# Tuning a nanobody against a Bacteroides DUF2019 protein

The starting design is a 125-residue nanobody that sits against the helices of a DUF2019 domain-containing protein from Bacteroides. Its CDR2 loop supplies most of the interface, with support from CDR1 and CDR3. All structures and binding effects here come from computed models of the interface, not from measurement.

Target sequence: METLEKIKVDFEKFAIEQSCAFAEGEGKKTNRFHKKIQLLHKQAKELDCINVFESFLDNKNENVMLWASIFCLEISPKLAWKNLVNLSHSSEPIISLSAKATLDSLRKGR

Starting nanobody: QVQLVESGGGSVQAGGSLRLSCAASGTSGFVPEVGWFRQAPGKEREGVAALIPFNGVAYYADSVKGRFTVSLDNAKNTVYLQMNSLKPEDTALYYCAARGKLTSLEILPSDFDYWGQGTQVTVSA

Predicted complex (target, then binder):
């Protein structure tokens, strides 16, 4: 389906671009990509197709993997949790601390 | 540069709820982190909760977890602190703050660069 394939293409693109914008200190651009990624999640949810993000749970890019793991917590909780644990050891603080905070919120009831 | 404006404070009886808002304006937004702090009379300013706008994840001080929730509205560039099951011990001046670098998950005032003016929360027994 063209719409689902566009969601997958845009998701990977926006997640990669978000991490680049963050590394360059582009705060507004970083936040714009956050919003774009969240809109893709909303679209997938409205189409009852959150599972499109499962193909990114083994992606090479850590930010793609981070977002995919967060989105897939409800539908693939064991694999998403395993990915978040691995990401919590990333050498990139924004990735490792985001993953660690996500794991902490799941254990502590928010 | 970012400017932070808190709102939503007020008086409530124990067990009640309040929702605080922190609106950001300026060029930088809330990246990499927004924190909520509070200062009770005669006490040091302490971290309450924080949110990482990069992916919207939030974390909390032990004294408030399960009762307080932080959320982000990207469209309004606003962070919220929903405070439920309020206790008299929660009475304080509440501050929103933002930092330029994320180096740990500790919510320490010395690590934050930009501050709002504060909004008062008063919880009566």
């Amino acid at each position: 389906m063209e719409t689902l394939e566009k969601i997958k293409v845009d998701f990977e693109k926006f997640a990669i671009e978000q991490s680049c914008a963050f590394a360059e200190g582009e705060g507004k651009k970083t936040n714009r990509f956050h919003k774009k990624i969240q809109l893709l999640h909303k679209q997938a949810k409205e189409l009852d197709c959150i599972n499109v993000f499962e193909s990114f749970l083994d992606n090479k890019n850590e930010n793609v993997m981070l977002w995919a793991s967060i989105f897939c917590l409800e539908i693939s909780p064991k694999l998403a949790w395993k990915n978040l644990v691995n990401l919590s050891h990333s050498s990139e603080p924004i990735i490792s601390l985001s993953a660690k905070a996500t794991l902490d919120s799941l254990r502590k009831g928010r | 540069q970012v400017q932070l404006v808190e709102s939503g404070g007020g008086s409530v009886q124990a067990g009640g709820s309040l929702r605080l808002s922190c609106a950001a304006s300026g060029t930088s937004g809330f990246v990499p982190e927004v924190g909520w702090f509070r200062q009770a009379p005669g006490k040091e300013r302490e971290g309450v909760a924080a949110l990482i706008p990069f992916n919207g994840v939030a974390y909390y001080a032990d004294s408030v977890k399960g009762r307080f929730t932080v959320s982000l509205d990207n469209a309004k560039n606003t962070v919220y602190l929903q405070m439920n099951s309020l206790k008299p011990e929660d009475t304080a001046l509440y501050y929103c703050a933002a930092r330029g670098k994320l180096t740990s998950l500790e919510i320490l005032p010395s690590d934050f660069d930009y501050w709002g003016q504060g909004t008062q929360v008063t919880v009566s027994a």

Residues are numbered sequentially along each chain, not by an antibody scheme. Binder Phe54 lies among target residues including Phe22 and Ile94, binder Asn55 meets target Trp67 and Ile70, and binder Leu102 and Leu105 both rest on target Leu97. Each design makes substitutions in the running best, initially the starting nanobody.

## 1. What do L102Y and S104W do together?

In CDR3, binder Leu102 packs against target Leu97, which binder Ser104 only grazes. Making both aromatic is predicted to be strongly deleterious. The model finds no reliable pose, so new contacts cannot be read. The rings may be too bulky, though neither substitution can be blamed alone.

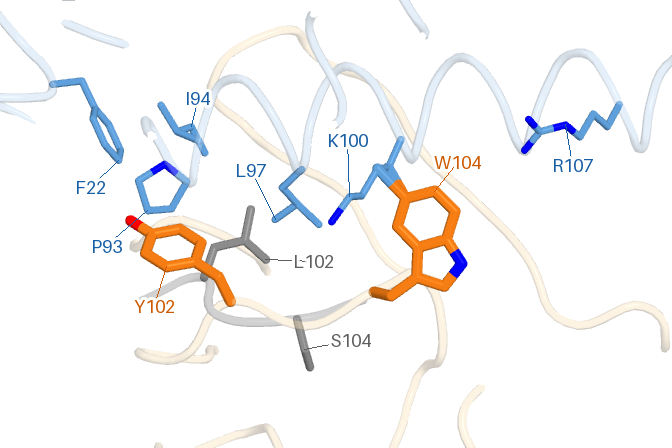
L102Y and S104W near target Ile94, Leu97 and Lys100, with old side chains gray, new ones orange and target residues blue. Here and below, any dashes link polar atoms that lie close in one sampled model; the text follows the consensus of the predictions, so the two can differ.

## 2. How does S104F fare?

This time only binder Ser104, at the fringe of target Leu97, changes. Predicted binding is weaker. Phenylalanine makes no more of that contact than serine does, so it probably adds hydrophobic surface with little chance of burial.

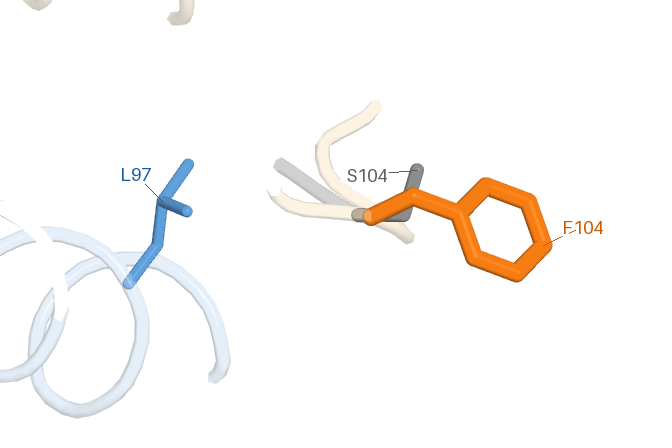
S104F beside target Leu97.

## 3. What follows from L105T?

Binder Leu105 in CDR3 spans target Leu97, Lys100 and Ala101. With threonine there, predicted affinity decreases sharply. Thr105 keeps the latter two contacts but loses Leu97, suggesting that a shorter, more polar side chain cannot cover this stretch of helix.

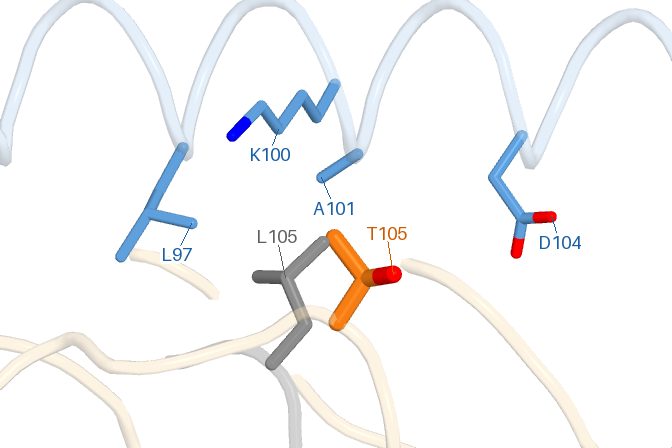
L105T with target Leu97, Lys100, Ala101 and Asp104.

## 4. What is the effect of S104D?

A negative charge replaces binder Ser104, which lightly brushes target Leu97. The design is less likely to bind, by the model. Aspartate also just skims Leu97, and a new hydrogen bond from binder Asn74 to the backbone of target Asn31 does not compensate. A carboxylate may be poorly suited to this nonpolar neighbor.

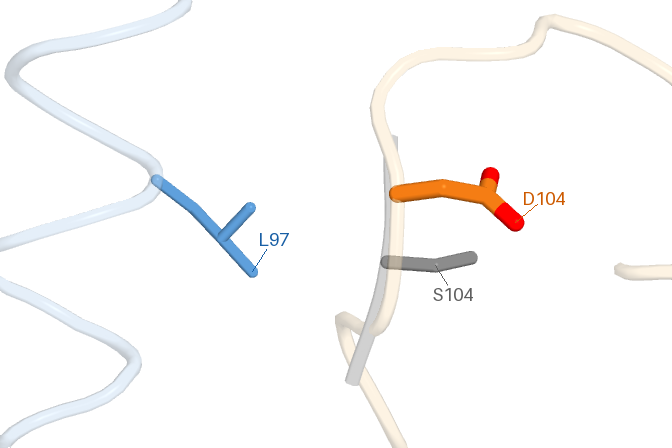
S104D next to target Leu97.

## 5. How does T27I affect the design?

Binder Thr27 in CDR1 makes only glancing contact with target Lys28. Isoleucine is predicted to be beneficial, and T27I enters the running best.

Ile27 has no lasting target contact. Elsewhere, binder Phe54 gains a backbone hydrogen bond to target His34 and binder Tyr59 settles on target Ala101, while binder Pro32 leaves target Phe22. The benefit may be indirect, through a shift in how the loops sit.

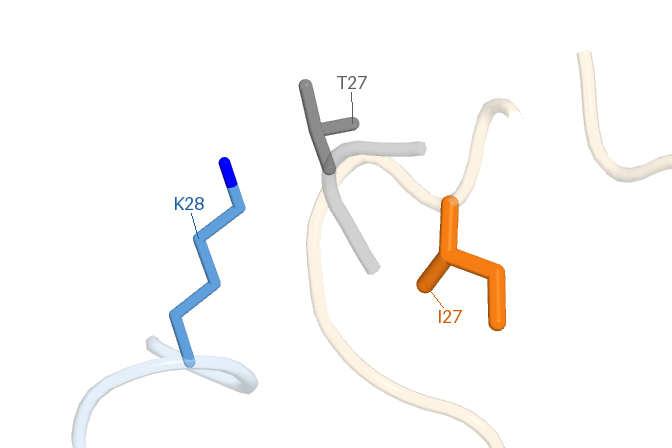
T27I near target Lys28.

## 6. What happens with Y59D?

Binder Tyr59 in CDR2 now rests against target Ala101. Aspartate makes predicted binding much weaker, and the complex has no dependable arrangement. A plausible cause is the exchange of a broad ring for a short, charged group beside a nonpolar methyl.

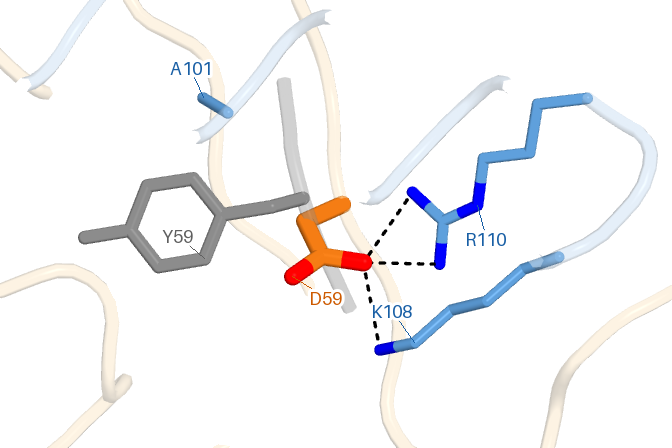
Y59D with target Ala101, Lys108 and Arg110.

## 7. What does F54S change?

Binder Phe54 contacts target Gln18, Phe22, Thr30, Asn63 and Ile94, and has backbone hydrogen bonds to Gln18 and His34. Shrinking it to serine is predicted to be about neutral, and the running best keeps phenylalanine.

Ser54 retains only the Gln18 bond, while binder Val57 gains contact with target Ser98. The contacts do not explain why so much lost packing costs so little, a reminder that a well-surrounded residue need not be essential.

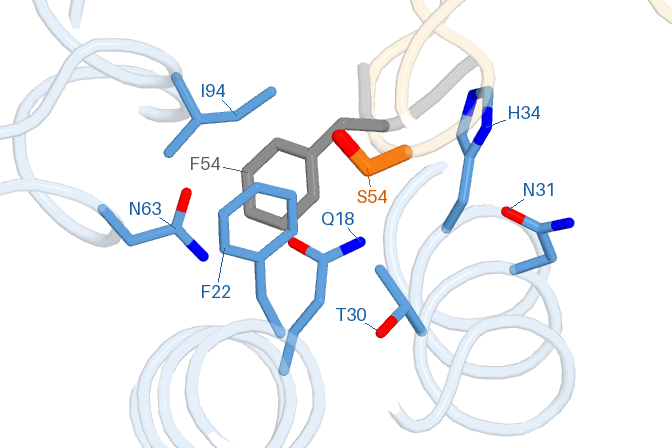
F54S among target Gln18, Phe22, Thr30, His34, Asn63 and Ile94.

## 8. Where does L102R lead?

Arginine replaces binder Leu102, which lies against target Leu97. Predicted affinity decreases greatly. Arg102 only skirts target Pro93 and Leu97, and CDR2 loses hydrogen bonds from Phe54 to target His34 and from Asn55 to target Ser98. This hydrophobic patch seems to suit a compact aliphatic side chain better than a long, charged one.

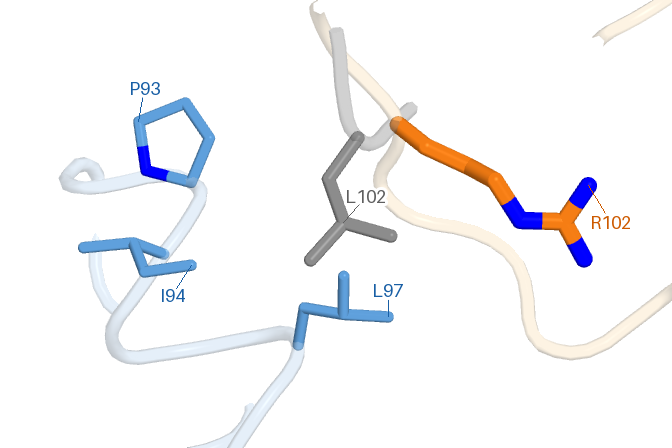
L102R beside target Pro93, Ile94 and Leu97.

## 9. How do I27T and N55P combine?

Binder Ile27 has no stable partner on the target, whereas binder Asn55 touches target Trp67 and hydrogen-bonds to target Ser98. By the model, this design is far less likely to bind, and its pose is uncertain. I27T undoes an earlier gain, while proline removes the side-chain amide and may distort CDR2. Both could contribute.

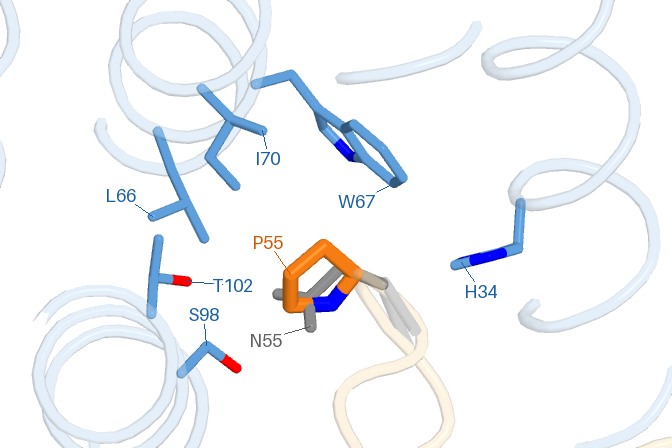
N55P near target Trp67, Ile70 and Ser98.

## 10. What comes of G56F?

Binder Gly56 in CDR2 scarcely reaches target His34. Phenylalanine here is predicted to be highly deleterious, and no trustworthy pose emerges. The loop may need the backbone angles that glycine allows, or there may be no room for a ring.

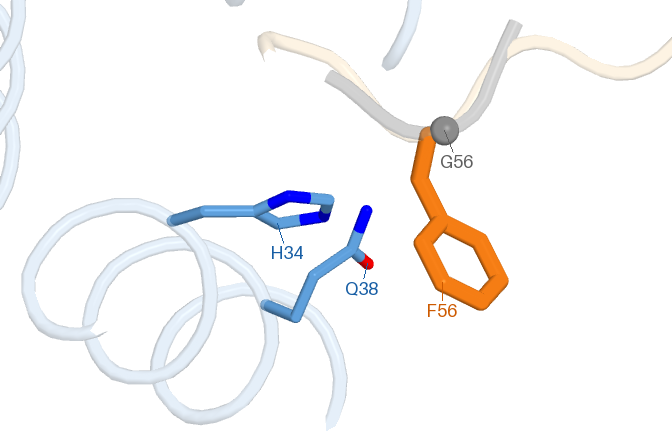
G56F with target His34 and Gln38.

## 11. How does I27D compare?

Aspartate replaces binder Ile27, which makes no persistent target contact. Predicted affinity decreases. Asp27 also stays off the target, and although binder Asn55 gains target Ile70, binder Phe54 loses its backbone bond to target His34. That bond arrived with T27I, which fits an indirect role for position 27.

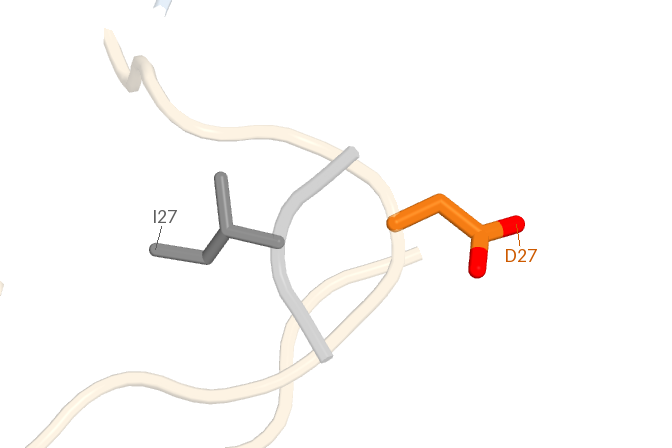
I27D, with no target residue close enough to draw.

## 12. What does V57G do?

Binder Val57 in CDR2 sits against target Ala101. Without its side chain, predicted binding is far weaker. Gly57 hardly meets Ala101, so the likely cost is lost hydrophobic contact, perhaps with extra flexibility from two consecutive glycines.

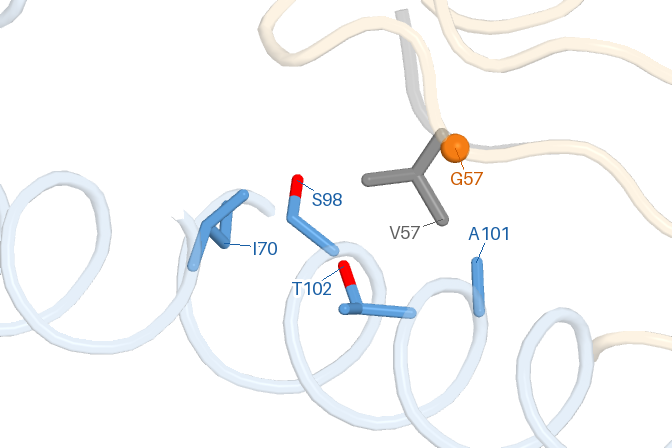
V57G near target Ile70, Ser98, Ala101 and Thr102.

## 13. What is the result of F54W?

A larger ring replaces binder Phe54 amid target Gln18, Phe22, Thr30, Asn63 and Ile94. The model rates this design much less likely to bind.

Trp54 keeps that packing and adds target Ser19 and a hydrogen bond to Asn63, but loses the backbone bond to target His34. Binder Phe30, Asn55 and Tyr59 also lose interactions with target Gly27, Ser98 and Ala101, respectively. Since serine is tolerated here, excess bulk that displaces neighbors is a reasonable explanation.

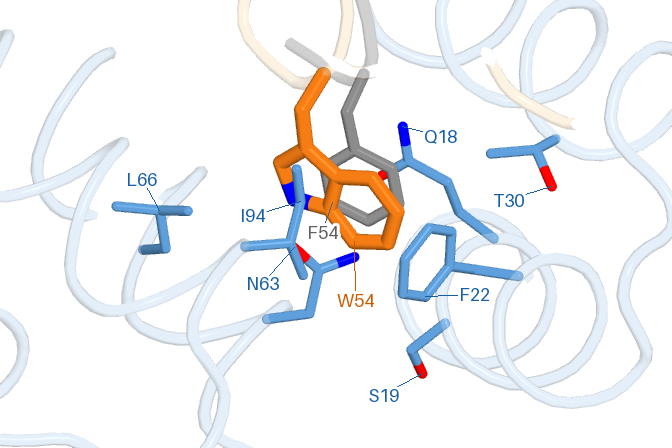
F54W among target Gln18, Ser19, Phe22, Thr30, Asn63 and Ile94.

## 14. How does S104I turn out?

Binder Ser104, in marginal contact with target Leu97, becomes a branched hydrophobic residue. The substitution is predicted to be deleterious. Ile104 finds no consistent partner, and binder Leu105 slips off target Leu97. With aromatic, acidic and aliphatic replacements all disfavored, the small serine may help CDR3 hold its shape.

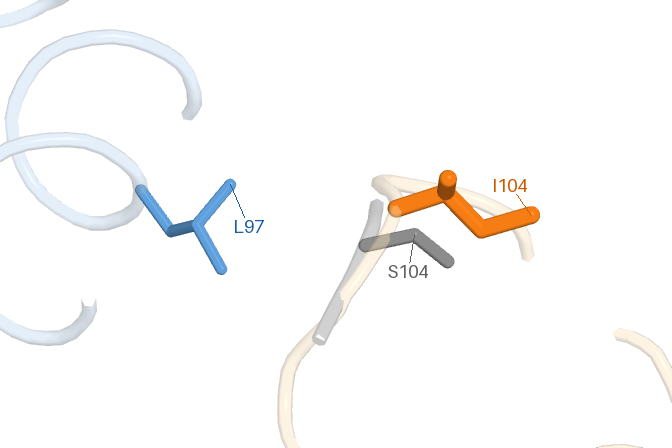
S104I beside target Leu97.

## 15. What do F30Y and P53D do as a pair?

Binder Phe30 in CDR1 leans on target Phe22, Gly27 and Thr30, and binder Pro53 has a backbone hydrogen bond to target His34. Predicted affinity decreases steeply, and the model cannot place the nanobody with confidence. The added hydroxyl might crowd CDR1, or the charge might unsettle CDR2, but their effects cannot be separated.

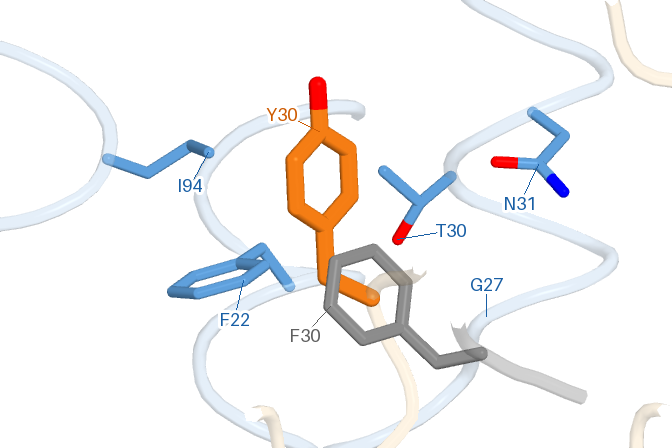
F30Y near target Phe22, Gly27 and Thr30.

## 16. What happens with P32K?

In the running best, binder Pro32 in CDR1 only brushes target Ile94. With lysine, predicted binding is stronger, so P32K is carried forward alongside T27I.

Lys32 packs against target Phe22, plausibly because its long hydrocarbon stem can lie along the ring. Farther away, binder Val57 reaches target Thr102, and Lys65 in the binder framework forms a salt bridge with target Asp104, which may also help.

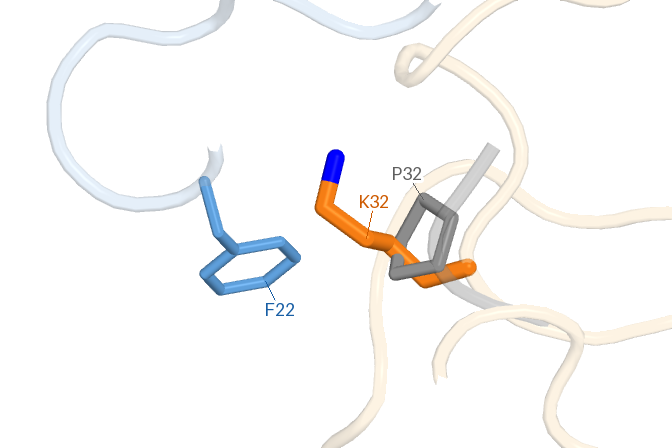
P32K beside target Phe22.

## 17. How do P53T and N55Y fare together?

Binder Pro53 makes a backbone hydrogen bond to target His34, while binder Asn55 contacts target Trp67 and hydrogen-bonds to target Ser98. Predicted affinity increases, and both substitutions join the running best.

Thr53 preserves the His34 bond. Tyr55 spreads across target Asn63, Leu66, Trp67, Ile70 and Ser98, with a hydrogen bond to Asn63 and a backbone hydrogen bond to target Gln38. A ring with a polar tip seems well matched to this hydrophobic patch and its polar neighbors, but neither substitution is tested alone, so the credit belongs to the pair.

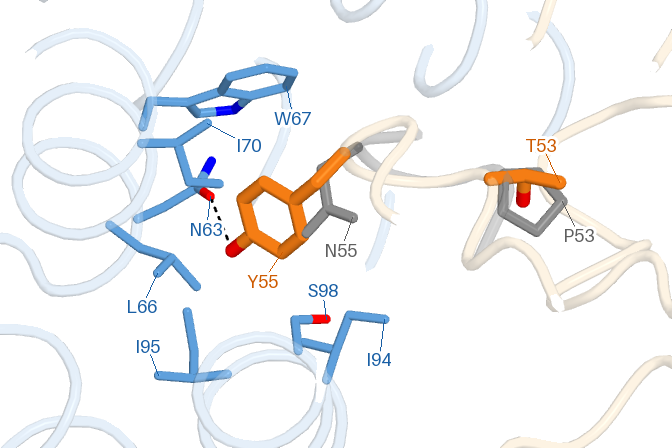
P53T and N55Y with target Asn63, Leu66, Trp67, Ile70 and Ser98.

## The overall best design

Design 17 carries T27I, P32K, P53T and N55Y. Its interface is modelled with confidence, and its predicted binding is much stronger than that of the starting nanobody.

Final sequence: QVQLVESGGGSVQAGGSLRLSCAASGISGFVKEVGWFRQAPGKEREGVAALITFYGVAYYADSVKGRFTVSLDNAKNTVYLQMNSLKPEDTALYYCAARGKLTSLEILPSDFDYWGQGTQVTVSA

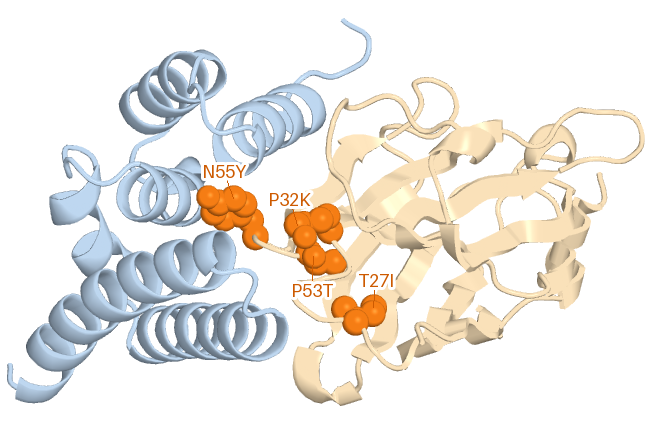
The whole final complex, with the target pale blue, the binder pale orange and side chains that differ from the start as orange spheres.

## What this target wants from a binder

The predictions favor an interface centered on CDR2, with backbone hydrogen bonds to target Gln18, His34 and Gln38. They prefer binder Thr53 paired with Tyr55, whose ring covers the patch around target Trp67, and support keeping the nonpolar packing of binder Val57 and Tyr59. Binder position 54 accepts phenylalanine or serine, while tryptophan is disfavored despite its added contacts.

In CDR3, the model favors leucines at 102 and 105 against target Leu97, with a small serine at 104. In CDR1, it favors lysine at 32 against target Phe22 and isoleucine at 27, which probably acts indirectly.

The predictions argue against putting charged residues in place of binder Ile27, Tyr59 or Leu102, trimming binder Val57 or Leu105, and enlarging binder Gly56 or Ser104.